# Substitutions in a nanobody designed against a heavy-metal-associated domain

Target, a heavy-metal-associated domain-containing protein from *Sulfobacillus thermosulfidooxidans*: MVKVQTFTVVGDEKLHCASCEARVGKALRRIPGVHSVIADHQTQKIEVTFSLNETAEEVIQDRLEALGYQVKVEVSS

Starting nanobody (VHH): QVQLVETGGGLVQAGGSLRLSCAASGSTSSIYSMGWFRQAPGKEREFVATISWRGGTAYYADSVKGRFTISRDNGKNMVYLQMHSLKPEDTAIYYCAADVPLDRDQGDFYYYWGQGTQVTVSS

Computed backbone of the complex, before any changes:
Amino acid sequence: MVKVQTFTVVGDEKLHCASCEARVGKALRRIPGVHSVIADHQTQKIEVTFSLNETAEEVIQDRLEALGYQVKVEVSS
Amino acid sequence: QVQLVETGGGLVQAGGSLRLSCAASGSTSSIYSMGWFRQAPGKEREFVATISWRGGTAYYADSVKGRFTISRDNGKNMVYLQMHSLKPEDTAIYYCAADVPLDRDQGDFYYYWGQGTQVTVSS
Repeated sequence: MVKVQTFTVVGDEKLHCASCEARVGKALRRIPGVHSVIADHQTQKIEVTFSLNETAEEVIQDRLEALGYQVKVEVSS
Repeated sequence: QVQLVETGGGLVQAGGSLRLSCAASGSTSSIYSMGWFRQAPGKEREFVATISWRGGTAYYADSVKGRFTISRDNGKNMVYLQMHSLKPEDTAIYYCAADVPLDRDQGDFYYYWGQGTQVTVSS
């Protein structure tokens, strides 16, 4: 069971370039159950595809915060 | 390097309780979060709960919310999973995991895993 969740970087530390995107992608793909990551420094959005049974969006958010980014989970209802 | 050892597993009747413990040793000051995962025979590994050293927020899988509580021991590098109202579907090997930032600037994070402890819930 796979979910796509988008996070928006909202704090003072922003994604600045492709290197920031790659760093985020590498860090998140190390989380068990994360399948793909698309980070975009122009939009400040990070789109993560993951298995709902293997991880949670909160685990992904904690990893982003460990990297120094404050993020908002986009509401999809 | 971090080593994790789980204890507290066992056989329990449905409706019963168990407390799992995970002892972390080695470079434990670098741990960012710890959590519990489980794997039943023939199934994929399943997220159960996590707790962050930063902020202290605990997160739970929907299947265990209200029944399981994750906690940590502030000076002893211990994480606990208190399980109540156990059901046969909770039967699995429970693994402790630790999330460690090896190099934050390069995005190098590593998950360390314990050996697992068996929890069997009989009906």

The site spanned two target helices and adjoining loops. It offered basic side chains (Arg23, Lys26, Arg30, Arg63), acidic ones (Glu54, Glu58, Asp62, Glu65) and nonpolar surface (Ala27, Pro32, Val59, Ala66, Leu67). The binder's CDR3 loop faced the basic side, while CDR2 and part of the framework faced the acidic side.

All structures and binding outcomes here were computed, and none came from an experiment. Numbering is sequential along each chain, and every substitution is in the binder.

## 1. p.Phe109Asp

The substitution p.Phe109Asp was predicted to be very harmful relative to the starting design. In CDR3, Phe109 had rested against target Ala27, Arg63, Ala66 and Leu67; with aspartate, the binder could not be placed reliably. A short carboxylate probably could not replace a ring on this largely nonpolar patch.

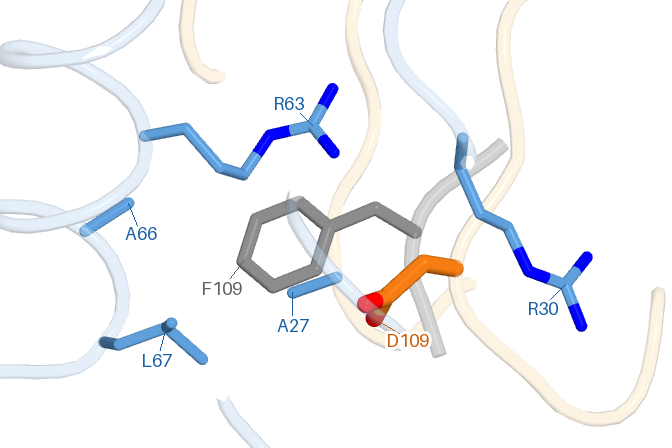
The p.Phe109Asp variant is overlaid on the earlier pose, with the old side chain gray, the new one orange, and target Ala27, Arg30, Arg63, Ala66 and Leu67 blue. Here and below, any dashes link polar atoms that lie close in one sampled model; some don't hold up in repeat predictions, and the text doesn't count them.

## 2. p.Phe109Tyr/p.Tyr111Phe

The calculation disfavored p.Phe109Tyr/p.Tyr111Phe. The pair added a hydroxyl to the CDR3 ring beside target Ala27 and removed one from the ring on target Pro32. The binding geometry became uncertain, suggesting that aromatic character alone was insufficient, though neither change was isolated.

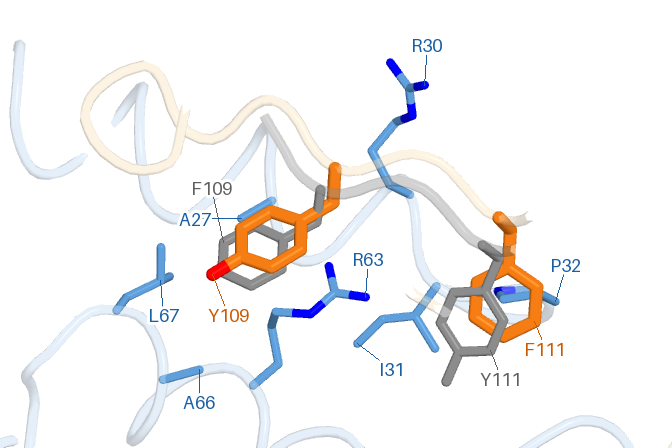
The pair p.Phe109Tyr/p.Tyr111Phe is shown with target Ala27, Pro32, Arg63 and their neighbors.

## 3. p.Arg104Lys/p.Tyr110Ile

In CDR3, p.Arg104Lys/p.Tyr110Ile was predicted to be harmless but no improvement, and was not kept. Lys104 preserved a backbone hydrogen bond with target Arg23 but lost arginine's bond to the target Ala66 backbone. Tyr110 had only grazed target Arg30, and isoleucine found no lasting partner. New packing, including binder Phe37 against target Pro32, may have offset the losses.

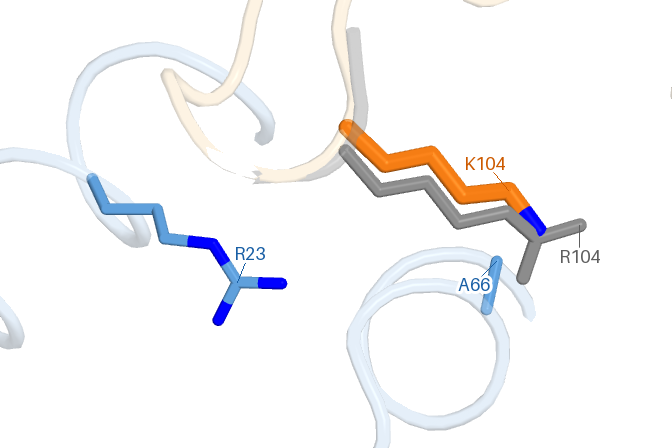
Target Arg23 and Ala66 appear beside p.Arg104Lys.

## 4. p.Asp99Glu/p.Asp108Gly

For p.Asp99Glu/p.Asp108Gly, the predicted effect was strongly negative. Both CDR3 aspartates had formed salt bridges, Asp99 with target Arg63 and Asp108 with target Lys26 and Arg30. Lengthening one acid and removing the other left no dependable model of the complex, and either change could have been responsible.

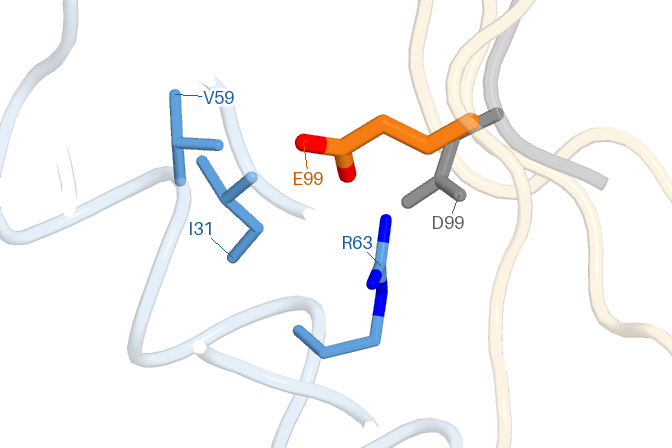
The p.Asp99Glu substitution is drawn with target Ile31, Val59 and Arg63.

## 5. p.Ser52Arg

The CDR2 substitution p.Ser52Arg was predicted to boost binding, and this variant became the running best. Serine had scarcely reached target Asp62, whereas arginine formed salt bridges with both Asp62 and Glu65. Its reach and positive charge apparently outweighed a lost hydrogen bond between binder Tyr32 and the target Ala66 backbone.

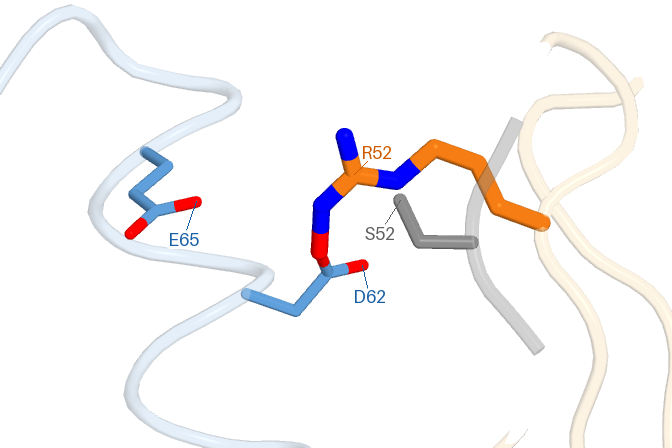
Target Asp62 and Glu65 are shown with p.Ser52Arg.

## 6. p.Tyr59Glu/p.Asp105Tyr

Adding p.Tyr59Glu/p.Asp105Tyr was predicted to diminish binding sharply. In CDR2, Tyr59 had lain against target Glu58 and Asp62, and glutamate retained only the Glu58 contact. CDR3 position 105 kept its backbone hydrogen bond with target Arg23. Repulsion between Glu59 and the target's acids was a plausible cause, although removing an acid near Arg23 may also have mattered.

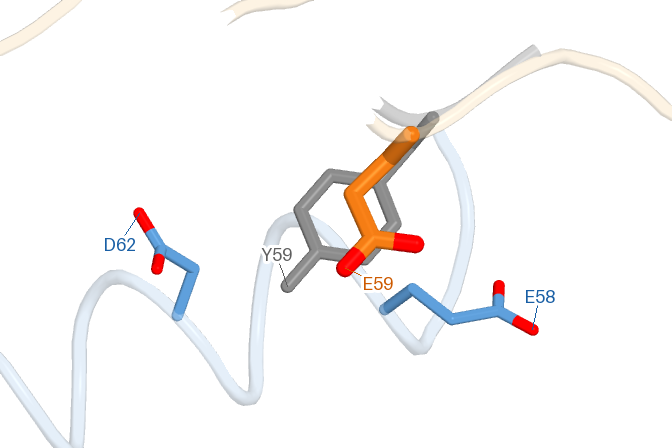
The p.Tyr59Glu substitution appears with target Glu58 and Asp62.

## 7. p.Thr50Gln

The p.Thr50Gln variant was favored by the calculation and carried forward. In CDR2, threonine had made only marginal contact with target Val59, while glutamine settled against it. The longer side chain probably filled space beside this nonpolar residue.

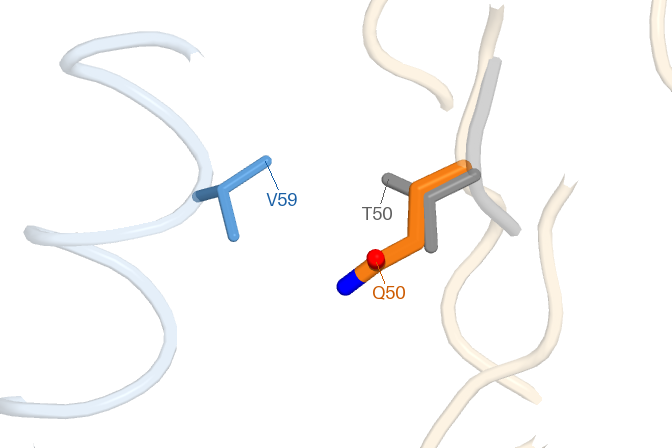
Target Val59 is drawn beside p.Thr50Gln.

## 8. p.Tyr59Phe/p.Pro101Leu

Together, p.Tyr59Phe/p.Pro101Leu were predicted to be helpful and entered the running best. Phe59 kept the ring against target Glu58 and Asp62, giving up tyrosine's hydrogen bond to Asp62. Neither residue at CDR3 position 101 engaged the target consistently.

In the framework, Arg45 gained packing and a salt bridge with target Glu54, which no longer lay near the like-charged binder Glu44. Binder Tyr32 and Phe109 lost packing with target Asp62 and Leu67, respectively. The binder may have shifted slightly, but neither substitution could be credited alone.

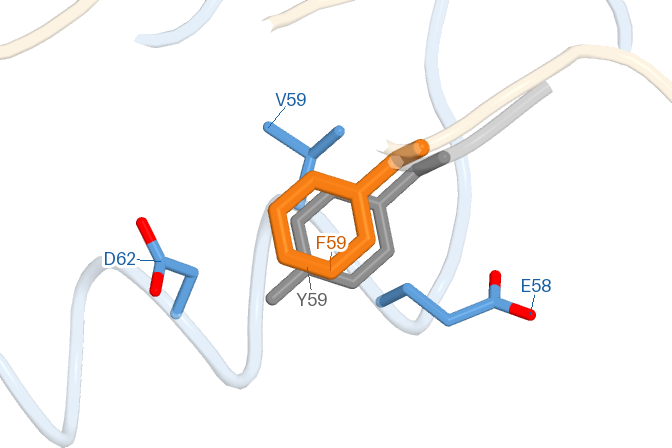
The p.Tyr59Phe substitution is shown with target Glu58, Val59 and Asp62.

## 9. p.Phe109Gln

The calculation strongly disfavored p.Phe109Gln. Glutamine stayed against target Arg63 and made a backbone hydrogen bond with it, but lost phenylalanine's contacts with target Ala27 and Arg30. Binder Arg45 and Phe47 also lost their packing against target Glu54, suggesting that the ring helped seat the wider interface.

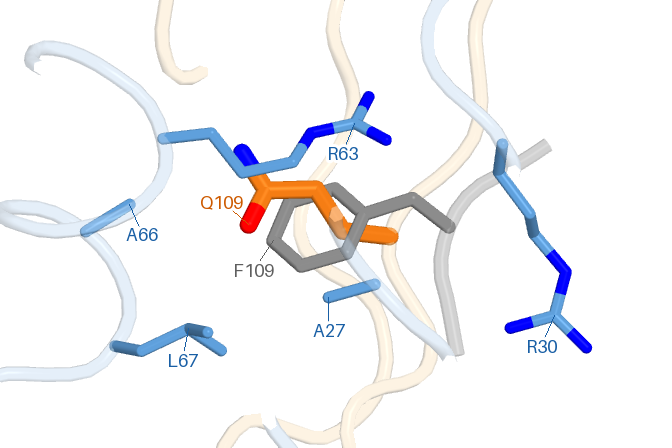
Target Ala27, Arg30, Arg63, Ala66 and Leu67 accompany p.Phe109Gln.

## 10. p.Gly107Asp

With p.Gly107Asp, the predicted effect was neutral, and the running best stood. This CDR3 glycine had lightly brushed the target. Aspartate formed a salt bridge with target Arg23 and leaned on target Leu67, but binder Arg104 and Asp105 lost their hydrogen bonds to the target. The gains and losses seemed to cancel.

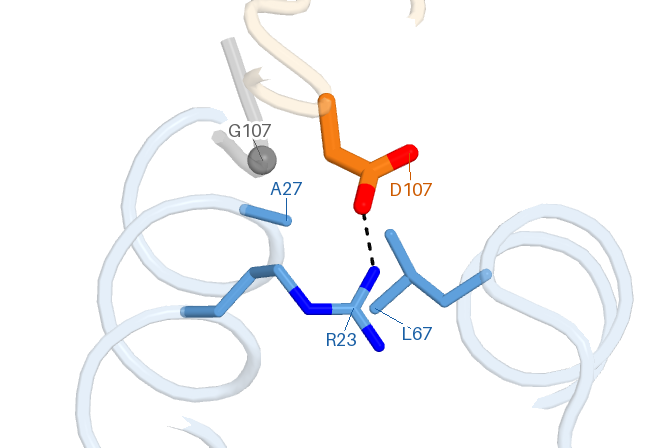
The p.Gly107Asp substitution appears with target Arg23, Ala27 and Leu67.

## 11. p.Tyr111Arg

The p.Tyr111Arg variant was predicted to diminish binding greatly. The CDR3 tyrosine had covered target Pro32, and with arginine no trustworthy binding arrangement emerged. Aromatic rings stack well on proline, so losing this one was probably costly, as may have been adding positive charge near target Arg30 and Arg63.

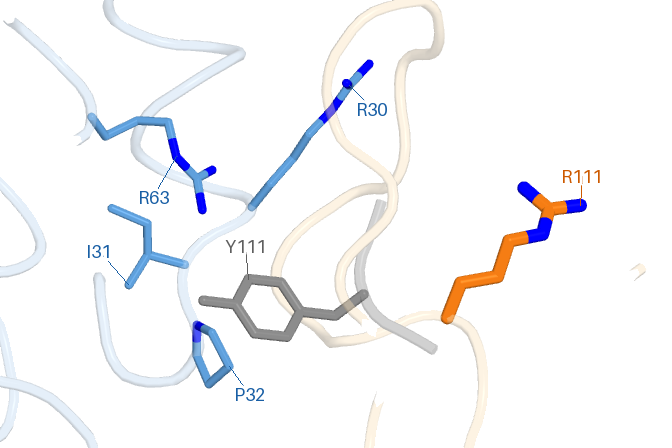
Target Arg30, Ile31, Pro32 and Arg63 are drawn with p.Tyr111Arg.

## 12. p.Gly107Arg

Introducing p.Gly107Arg was predicted to be highly harmful. Unlike glycine, arginine pressed against target Leu67 and hydrogen-bonded to its backbone. However, binder Arg104 lost its bonds to target Arg23 and Ala66, and binder Arg52 its salt bridge with target Glu65. Arginine apparently disturbed the loop as aspartate had, without a compensating attraction to Arg23.

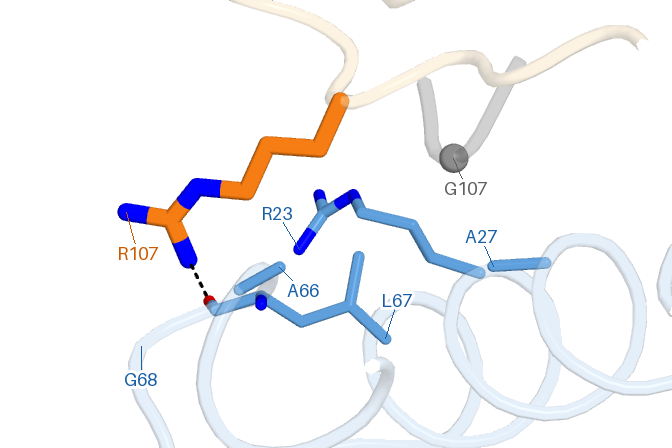
The p.Gly107Arg substitution is shown with target Arg23, Ala27, Ala66, Leu67 and Gly68.

## 13. p.Asp108Glu

Predicted binding was essentially unchanged by p.Asp108Glu, which was not retained. The longer CDR3 acid kept the salt bridge with target Lys26 and added packing against it. Charge seemed to matter more here than exact length.

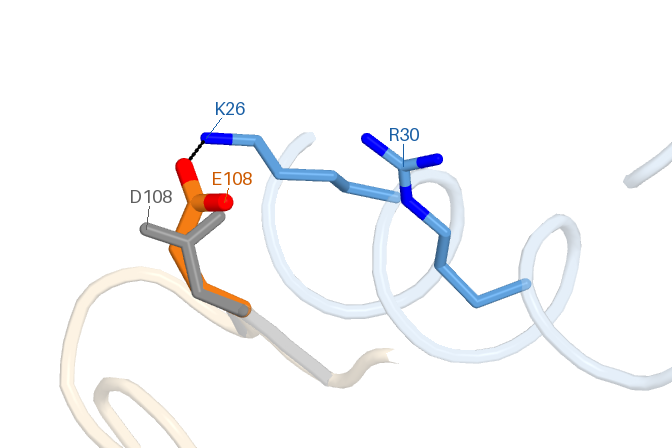
Target Lys26 and Arg30 appear beside p.Asp108Glu.

## 14. p.Phe109Thr

The substitution p.Phe109Thr had a large negative predicted effect. Threonine touched and hydrogen-bonded to target Arg63 but lacked phenylalanine's contacts with target Ala27 and Arg30. Binder Arg45 also lost its salt bridge with target Glu54. As with glutamine, a polar contact appeared to be a poor exchange for the ring.

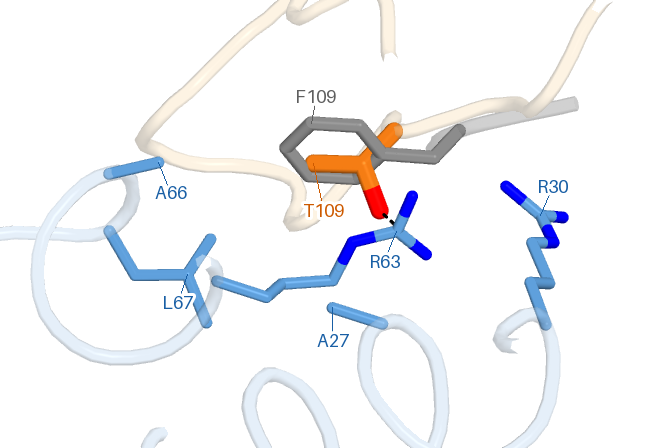
The p.Phe109Thr substitution is drawn with target Ala27, Arg30, Arg63, Ala66 and Leu67.

## 15. p.Asp99Glu/p.Gly107Trp

The pair p.Asp99Glu/p.Gly107Trp was heavily disfavored by the calculation. Glu99 maintained the salt bridge with target Arg63. Trp107 spread across target Arg23, Ala66 and Leu67, while binder Arg104 again lost its hydrogen bonds. Crowding by tryptophan was a reasonable explanation, but a cost from Glu99 could not be excluded.

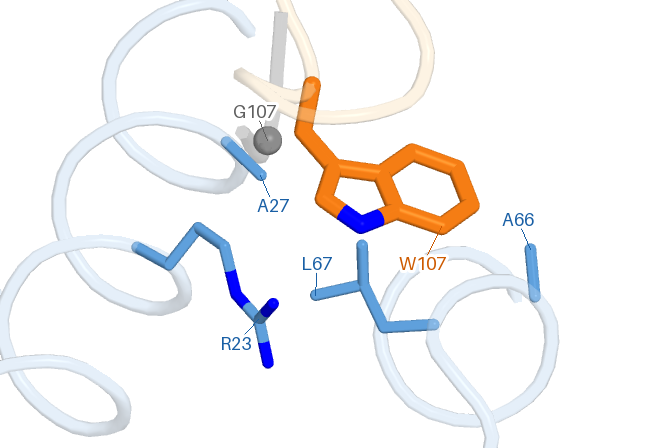
Target Arg23, Ala27, Ala66 and Leu67 are shown with p.Gly107Trp.

## 16. p.Gln106Ile/p.Tyr110Glu

For p.Gln106Ile/p.Tyr110Glu, the predicted effect was positive, and both CDR3 substitutions were kept. Their own contacts did not explain it: residue 106 still only skimmed target Arg23 and Lys26, and Glu110 lost tyrosine's faint contact with target Arg30.

Nearby, binder Gly107 gained a backbone-to-backbone hydrogen bond with target Ala27, and binder Asp108 gained packing against target Lys26 and a salt bridge with Arg30. A better-seated loop or added negative charge may have helped, though the substitutions were not tested separately.

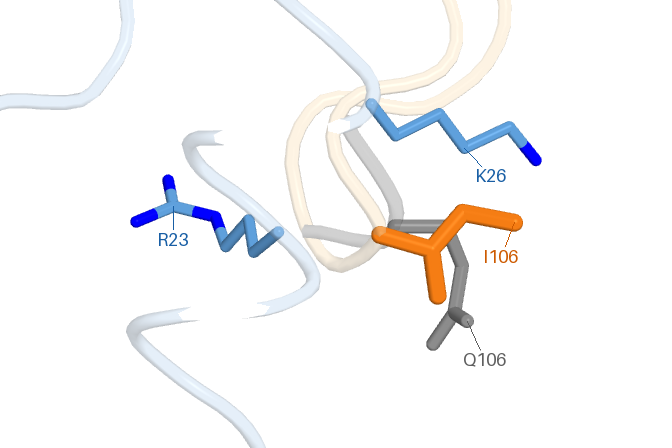
The p.Gln106Ile substitution appears with target Arg23 and Lys26.

## Final design

Variant 16 was the overall best, strongly favored by the calculation over the start, and its interface was modelled with confidence. It carried p.Thr50Gln/p.Ser52Arg/p.Tyr59Phe/p.Pro101Leu/p.Gln106Ile/p.Tyr110Glu.

Final sequence: QVQLVETGGGLVQAGGSLRLSCAASGSTSSIYSMGWFRQAPGKEREFVAQIRWRGGTAFYADSVKGRFTISRDNGKNMVYLQMHSLKPEDTAIYYCAADVLLDRDIGDFEYYWGQGTQVTVSS

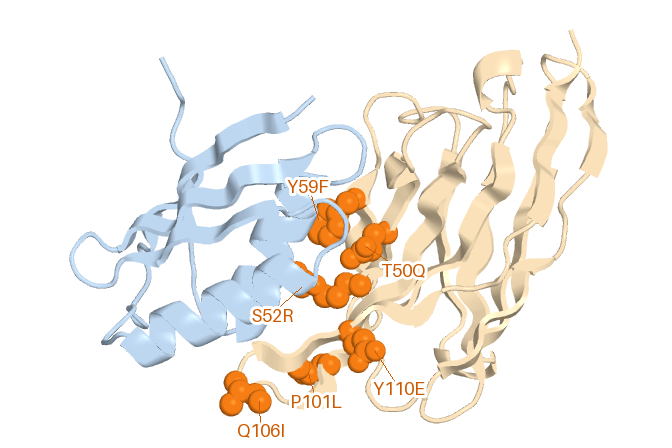
The final complex is shown with the target pale blue, the binder pale orange, and side chains that differ from the start as orange spheres.

## What the target wants from a binder

The predictions favored aromatic anchors in CDR3: phenylalanine at 109 against target Ala27 and Arg63, and tyrosine at 111 over target Pro32. Around them, they favored complementary charges, with binder Asp99 facing target Arg63, either acid at 108 facing target Lys26, and arginine at 52 bridging target Asp62 and Glu65.

In CDR2, the preferred design also placed glutamine at 50 against target Val59 and a ring at 59 along target Glu58 and Asp62. Its framework contributed too, with Arg45 and Phe47 engaging the target loop around Glu54.

The predictions argued against polar or charged replacements at binder position 109 and arginine at 111. Less certainly, because it was tested only in a pair, they argued against an acid at 59. At 107, glycine or aspartate was accepted, whereas the variants with arginine or tryptophan fared much worse, so bulk that gains contacts at the expense of neighboring hydrogen bonds appeared best avoided.